Scientist: The target is a glyoxalase-like domain-containing protein; the chain shown may be one domain of it. Target sequence: MTQPPASPAPGPSGAPENRETQETREASGAPVAPLHWKLVIDAVDPHAQADFWAAALGYTVEDNGPLVERLLGLGAVPADLTVEHRGRRAFRDLIAVRHPDDPYEEESGTGLGRRLLFQRVPEVKTVKNRLHLDLHPGEGRREEEVRRLERLGAKVLRHVREPAGSWCVMTDPEGNEYCVH
The binder is a 68-residue minibinder. Starting design: MEEFSDEELERRAERALKRYYSPIEAIQQVATSFFRDNSNSPVALENLRKILIRILRRAGLDEYLEKR

Co-folded model of the target and the binder:
Amino acid sequence: MTQPPASPAPGPSGAPENRETQETREASGAPVAPLHWKLVIDAVDPHAQADFWAAALGYTVEDNGPLVERLLGLGAVPADLTVEHRGRRAFRDLIAVRHPDDPYEEESGTGLGRRLLFQRVPEVKTVKNRLHLDLHPGEGRREEEVRRLERLGAKVLRHVREPAGSWCVMTDPEGNEYCVH
Amino acid sequence: MEEFSDEELERRAERALKRYYSPIEAIQQVATSFFRDNSNSPVALENLRKILIRILRRAGLDEYLEKR
């Protein structure tokens, strides 16, 4: 969930869905608030992919355990839609990684900032990505980072060298392309 | 809080499935918001349980409920 379920500061008492209010701010030159977003990535094995990307990015795998245990106790979710992964109960088909410095909901583990959400699909990847991440390890650190990512299960597709710059194209364990600069 | 009518339960389940990409995300988010915004009274928890079960039914995942 990219919704801000944390208690955000109370807004003005005006209605938030009022289109006239939004349009009036734009007509008067008031800025439009940026949209919050998260990236959703389909995966055959979302838990393995979350483990990889958390290690790759230095992100935290969300801990859904308290929420899942509570829902199981209520009889509100079937056990077959849950798993135990790395000692924690989780949803079988859905898991996210979040930036460790960003706020999150403690009971659900849901990140409220920078976040990748992996959801299970039956289909394996067969064509190249139309979206990809660019990783920036810092000046002079590309080769060290590529080796680290390979130890995590990534593969190098190719090294690119052009007059405007160079980078390494890699795939994650499910073949999703990304670049390391 | 009062017991939700069948109509209110269906409305909440339908809204959740339209709002979220997947039924599991809907369950996660509806439950998280409900626990944050409501008491843990027996009526409140039963309302939540009923909403989540309807989400599962509308998503075709109810075959796993109440299996023995």
How does it sit?

Colleague: Mostly through helix 2. Its Ile24, Gln28, Ala31 and Phe35 lie against a greasy target surface that includes Leu67, Leu71, Phe91 and Leu94. Glu25 forms a salt bridge with the target's Lys38, and Gln28 hydrogen-bonds to its Thr110. Helices 3 and 4 cover the target's Leu74 to Leu81 stretch. The structures and the binding effects are all calculated, not measured, so whether any design really binds is unknown.

Scientist: Take Glu25Met with Leu52Tyr. Glu25 pairs with the target's Lys38 and touches its Leu94; Leu52, on helix 3, rests on its Ala76.

Colleague: Together they are predicted to be strongly harmful, so the starting design remains the incumbent. The model can't place this variant reliably, so there are no new contacts to read. Losing the negative charge facing Lys38 may contribute, but the pair can't be separated.

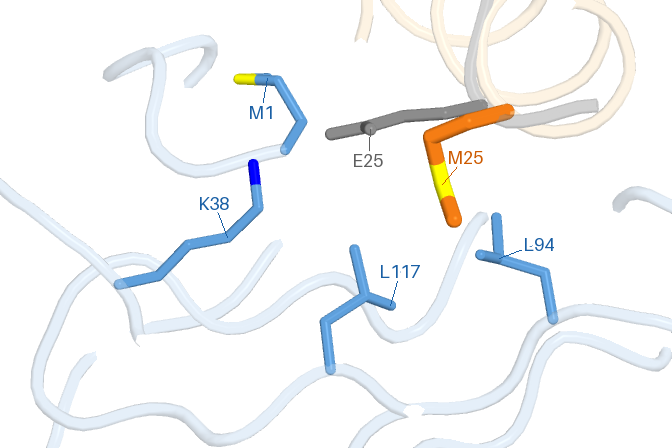
Glu25Met laid onto the earlier design's pose, with target residues Met1, Lys38, Leu94 and Leu117 (old side chain gray, new orange, target blue). Only one of the repeated predictions is pictured each time, with dashes for its possible hydrogen bonds; the discussion ignores those that don't recur across predictions.

Scientist: Next, Leu45Phe and Leu52Pro, both on helix 3. Leu45 contacts the target's Leu74, and Leu52 its Ala76.

Colleague: This design is expected to be a much weaker binder; the incumbent stays. Again the placement is too uncertain to give contacts. Proline usually disrupts a helix, which is a likely factor, though Leu45Phe came with it.

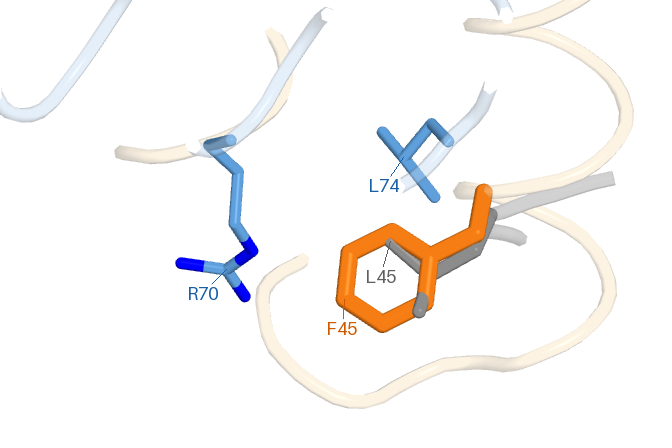
Leu45Phe, with target residues Arg70 and Leu74.

Scientist: What about Tyr21Gln plus Gln28Tyr? Tyr21, in a loop, only grazes the target's Gln119. Gln28 touches its Leu67 and Phe91 and hydrogen-bonds to its Thr110.

Colleague: Predicted affinity falls, and the incumbent is kept. Gln21 does gain a hydrogen bond to the target's Gln119, and Tyr28 bonds to its Thr110 and Arg115 while touching Phe91 and Leu94. But contact with the target's Leu67 goes, as does Glu25's salt bridge. The larger tyrosine perhaps fits less well among its neighbours.

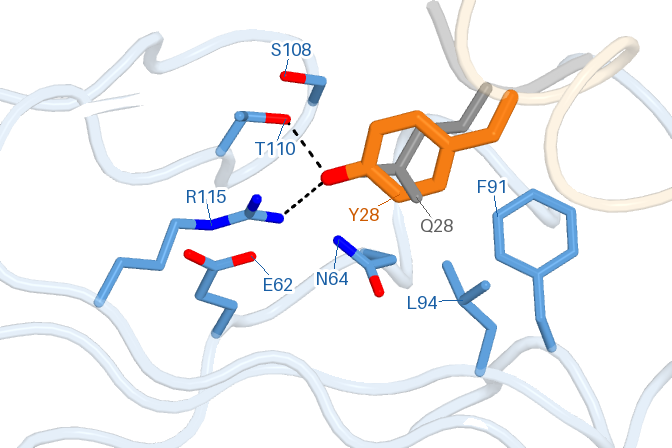
Gln28Tyr, with target residues Glu62, Asn64, Phe91, Leu94, Ser108, Thr110 and Arg115.

Scientist: Phe35Met and Arg36Ile change the far end of helix 2. Phe35 covers the target's Leu67, Arg70, Leu71 and Leu74; Arg36 sits just within reach of its Glu105.

Colleague: The pair is predicted to be deleterious, so neither is adopted. The binder shifts on the target: Met35 now meets Leu67, Glu107 and Ser108, and Ile36 meets Thr110 and Leu112. Ile24 loses Phe91 and Leu94, and Glu25 loses Lys38. Methionine lacks phenylalanine's aromatic ring, which may loosen the hold on the leucines.

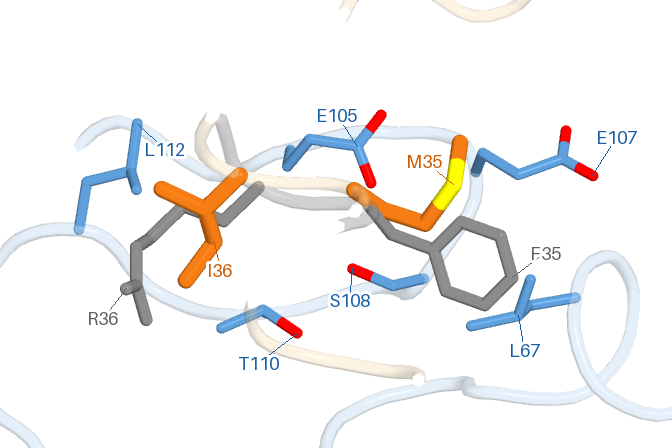
Phe35Met and Arg36Ile, the old binder laid onto the new pose, with target residues Leu67, Glu105, Glu107, Ser108, Thr110 and Leu112.

Scientist: Now Glu25Leu with Gln28Asn, so the Lys38 partner and the Thr110 partner both change.

Colleague: Predicted affinity falls sharply; the incumbent holds. Leu25 keeps the target's Leu94 but has no charge to offer Lys38. Asn28 reaches Phe91 and Leu94, yet loses Leu67 and the hydrogen bond to Thr110. A shorter side chain at 28 and a missing charge at 25 could each contribute.

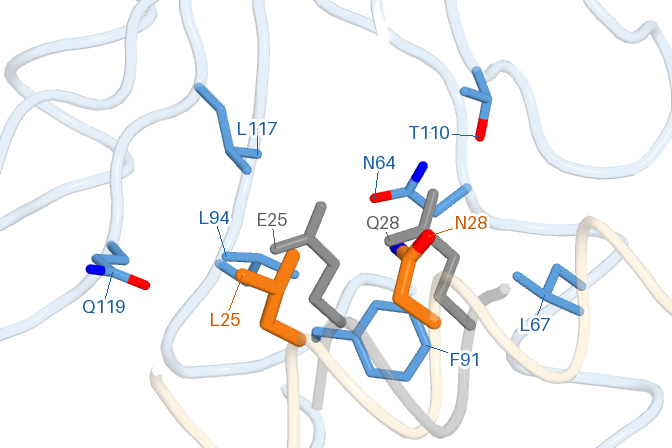
Gln28Asn and Glu25Leu, with target residues Asn64, Leu67, Phe91, Leu94, Thr110, Leu117 and Gln119.

Scientist: Gln28Leu on its own gives up that hydrogen bond to Thr110 too.

Colleague: It is predicted to be beneficial, and Leu28 is carried forward. The new side chain still touches the target's Leu67 and Phe91. A nonpolar residue probably suits those two nonpolar neighbours better than glutamine does, even at the cost of the hydrogen bond.

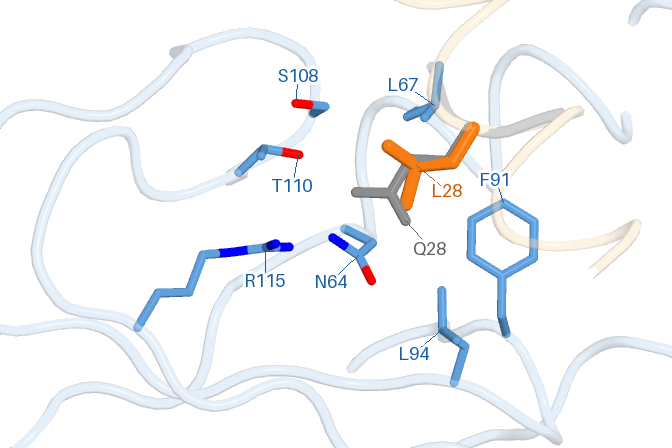
Gln28Leu, with target residues Asn64, Leu67, Phe91, Leu94, Ser108, Thr110 and Arg115.

Scientist: On that incumbent, try Ile24Gln with Asn40Gly. Ile24 lies against the target's Phe91 and Leu94; Asn40, in a loop, hydrogen-bonds to its Arg70.

Colleague: The design is expected to be a weaker binder, so the incumbent is unchanged. Gln24 keeps Phe91 and Leu94 and adds hydrogen bonds to the target's Asp93, including its backbone. Gly40 has no side chain to hold Arg70, a plausible cost, though the two mutations aren't separated.

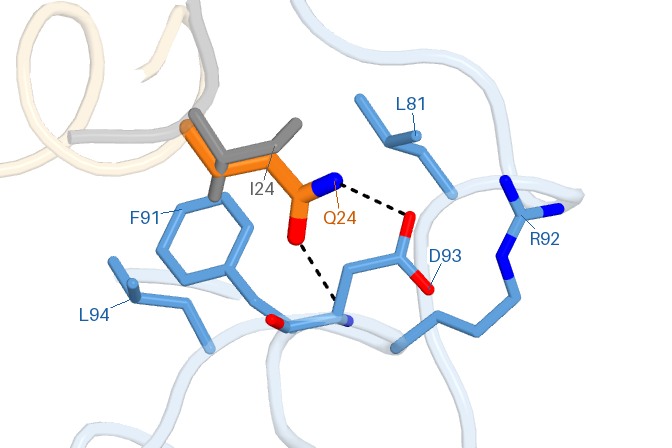
Ile24Gln, with target residues Leu81, Phe91, Arg92, Asp93 and Leu94.

Scientist: And Ile24Gln with Tyr21Lys? In this incumbent Tyr21 rests on the target's Gln119.

Colleague: Also predicted to be harmful; neither mutation is kept. Gln24 bonds to the target's Asp93 and touches Phe91, but loses Leu94. Lys21 has only faint contact with Val40 and Gln119. Swapping tyrosine's ring for a flexible charged chain may weaken that edge.

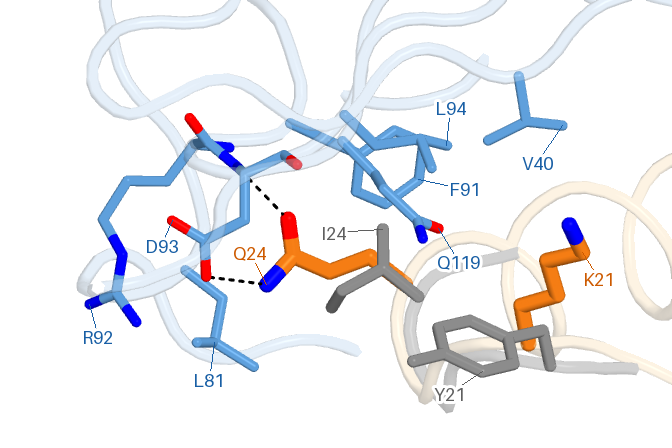
Ile24Gln and Tyr21Lys, with target residues Val40, Leu81, Phe91, Arg92, Asp93, Leu94 and Gln119.

Scientist: Ile24Gln again, now with Ser39Pro. Ser39 is a loop residue with no steady contact of its own.

Colleague: Predicted affinity falls here as well, and the incumbent stands. Gln24 makes its bonds to the target's Asp93 and keeps Leu94. Pro39 touches nothing steadily, but neighbouring Asn40 loses its hydrogen bond to the target's Arg70. Proline's rigidity may disturb the loop.

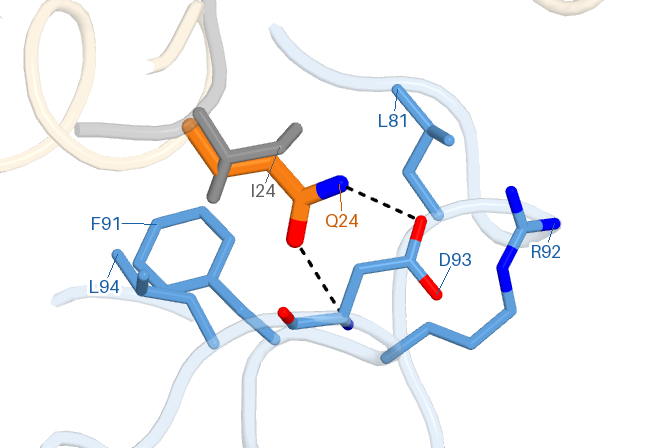
Ile24Gln, with target residues Leu81, Phe91, Arg92, Asp93 and Leu94.

Scientist: Leu28Asn and Tyr64Ile? Leu28 touches the target's Leu67 and Phe91. Tyr64, on helix 4, meets its Pro78, Asp80 and Leu81.

Colleague: The pair is predicted to be strongly deleterious; the incumbent stays. Asn28 keeps Phe91 but loses Leu67, while Ile64 keeps Pro78 and Leu81. Glu25's salt bridge also disappears. Polar asparagine probably suits the greasy patch poorly, but Tyr64Ile can't be cleared of blame.

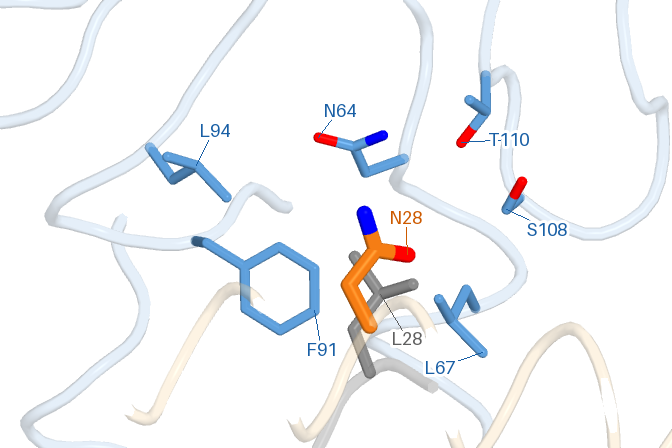
Leu28Asn, with target residues Asn64, Leu67, Phe91, Leu94, Ser108 and Thr110.

Scientist: Leu48Lys alone, on helix 3. Leu48 has only a marginal contact with the target's Leu74.

Colleague: For so slight a contact the effect is large: predicted affinity drops steeply, and Leu48 stays. Lys48 has no steady contact, and nearby Leu45 loses the target's Leu74 while Phe35 loses its Leu71. A positive charge probably sits badly in this nonpolar region.

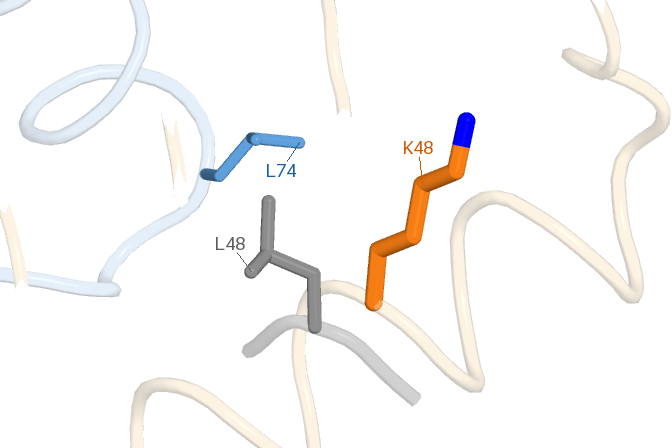
Leu48Lys, with target residue Leu74.

Scientist: Leu17Ser with Tyr64Leu. Leu17, on helix 1, has no steady target contact; Tyr64 still meets Pro78, Asp80 and Leu81.

Colleague: Together they are predicted to be helpful, and both join the incumbent. Leu64 keeps the target's Pro78 and Leu81 and drops Asp80. Ser17 still touches nothing. Ile24 now reaches the target's Leu81 too. Leucine may suit those nonpolar neighbours, but the gain can't be assigned to either mutation.

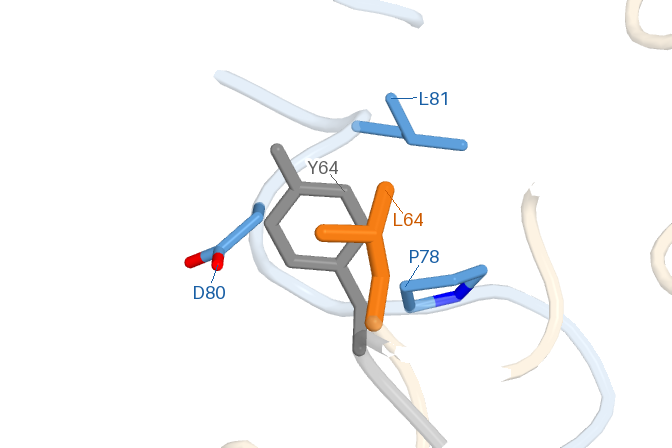
Tyr64Leu, with target residues Pro78, Asp80 and Leu81.

Scientist: Then Ile24His and Leu28Ala, with Ile24 now on the target's Leu81, Phe91 and Leu94, and Leu28 on its Leu67 and Phe91.

Colleague: This design is expected to bind far more weakly, so the incumbent remains. His24 touches Leu81 and Asp93 but loses Phe91 and Leu94; Ala28 keeps only Phe91. Both changes cut nonpolar contact, the likeliest reason.

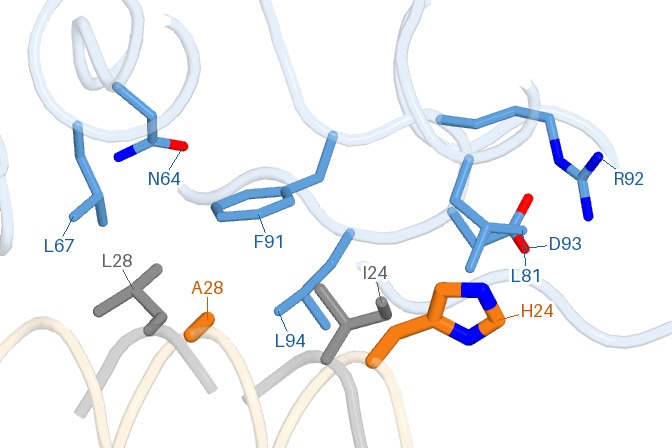
Ile24His and Leu28Ala, with target residues Asn64, Leu67, Leu81, Phe91, Arg92, Asp93 and Leu94.

Scientist: Ile24Gln once more, with Arg68Gln. Arg68, at the tail end, lightly brushes the target's Ala79.

Colleague: This time the combination is predicted to be beneficial, and both mutations are carried forward. Gln24 keeps the target's Leu81, Phe91 and Leu94 and hydrogen-bonds to Asp93 and to the backbone of Arg92 and Asp93. Gln68 makes light contact around Leu72 and Val77 to Ala79. Whether the new partner or the changed background makes the difference is unresolved.

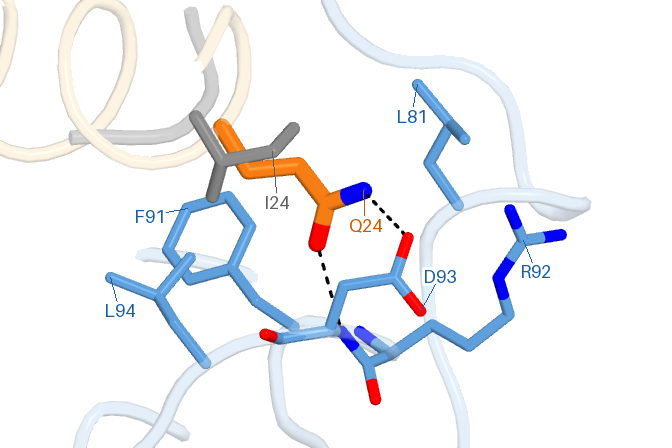
Ile24Gln, with target residues Leu81, Phe91, Arg92, Asp93 and Leu94.

Scientist: Phe35Gln by itself? Phe35 now covers the target's Leu67, Arg70, Leu71 and Glu107.

Colleague: It is predicted to be severely harmful, and Phe35 is retained. Gln35 gains a hydrogen bond to the target's Arg70 but gives up the other contacts, and Thr32 loses Ser108. One polar bond probably can't replace a large aromatic surface.

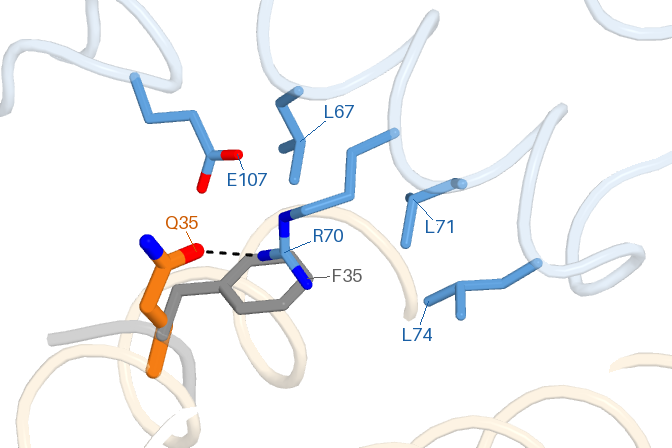
Phe35Gln, with target residues Leu67, Arg70, Leu71, Leu74 and Glu107.

Scientist: And Ala31Val, where Ala31 sits against the target's Leu67 and Leu71?

Colleague: Predicted affinity falls heavily, so Ala31 stays. Val31 keeps Leu67 but loses Leu71, and Phe35 loses Leu67. The extra bulk probably crowds a tight spot.

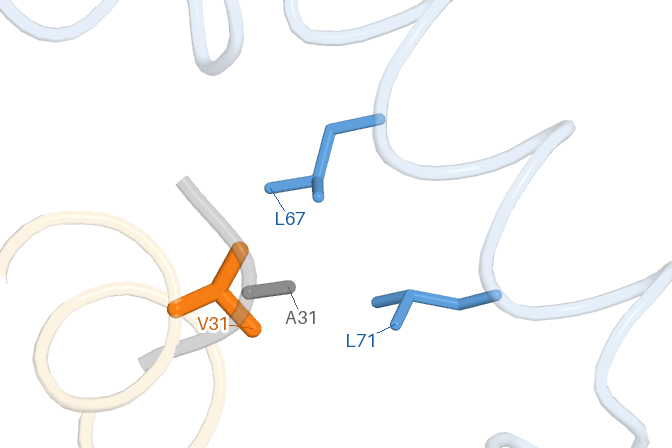
Ala31Val, with target residues Leu67 and Leu71.

Scientist: Which design ends up best?

Colleague: The incumbent carrying Leu17Ser, Ile24Gln, Gln28Leu, Tyr64Leu and Arg68Gln. It is predicted to be a much stronger binder than the starting design. Final design: MEEFSDEELERRAERASKRYYSPQEAILQVATSFFRDNSNSPVALENLRKILIRILRRAGLDELLEKQ

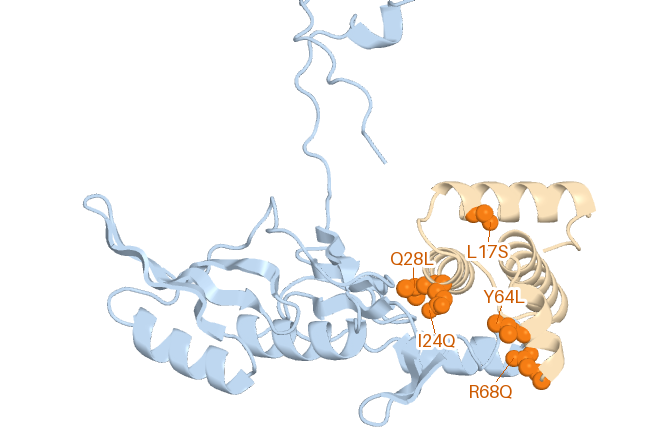
The whole final complex, target pale blue and binder pale orange, with side chains that differ from the start as orange spheres.

Scientist: So what does this target want from a binder?

Colleague: The predictions favor a nonpolar helix 2 with polar contacts at its edges. Position 35 wants phenylalanine against the target's Leu67 and Leu71: glutamine alone fails badly, and methionine fails alongside Arg36Ile. Position 31 wants something as small as alanine. Position 28 favors leucine, the one change there tested alone; tyrosine, asparagine and alanine all do worse in pairs.

Around that core, keep Glu25 facing the target's Lys38, since both uncharged replacements sit in failed pairs. Arg36 can pair with its Glu105 and Asn40 with its Arg70. Glutamine at 24 can reach Asp93, but its benefit appears only in the Arg68Gln design, so it depends on context.

On helices 3 and 4, leucines at 45, 52, 56, 64 and 65 suit the target's stretch from Leu74 to Leu81, though the evidence for Leu64 comes from a pair. Avoid a charge at 48, and be wary of proline within helix 3.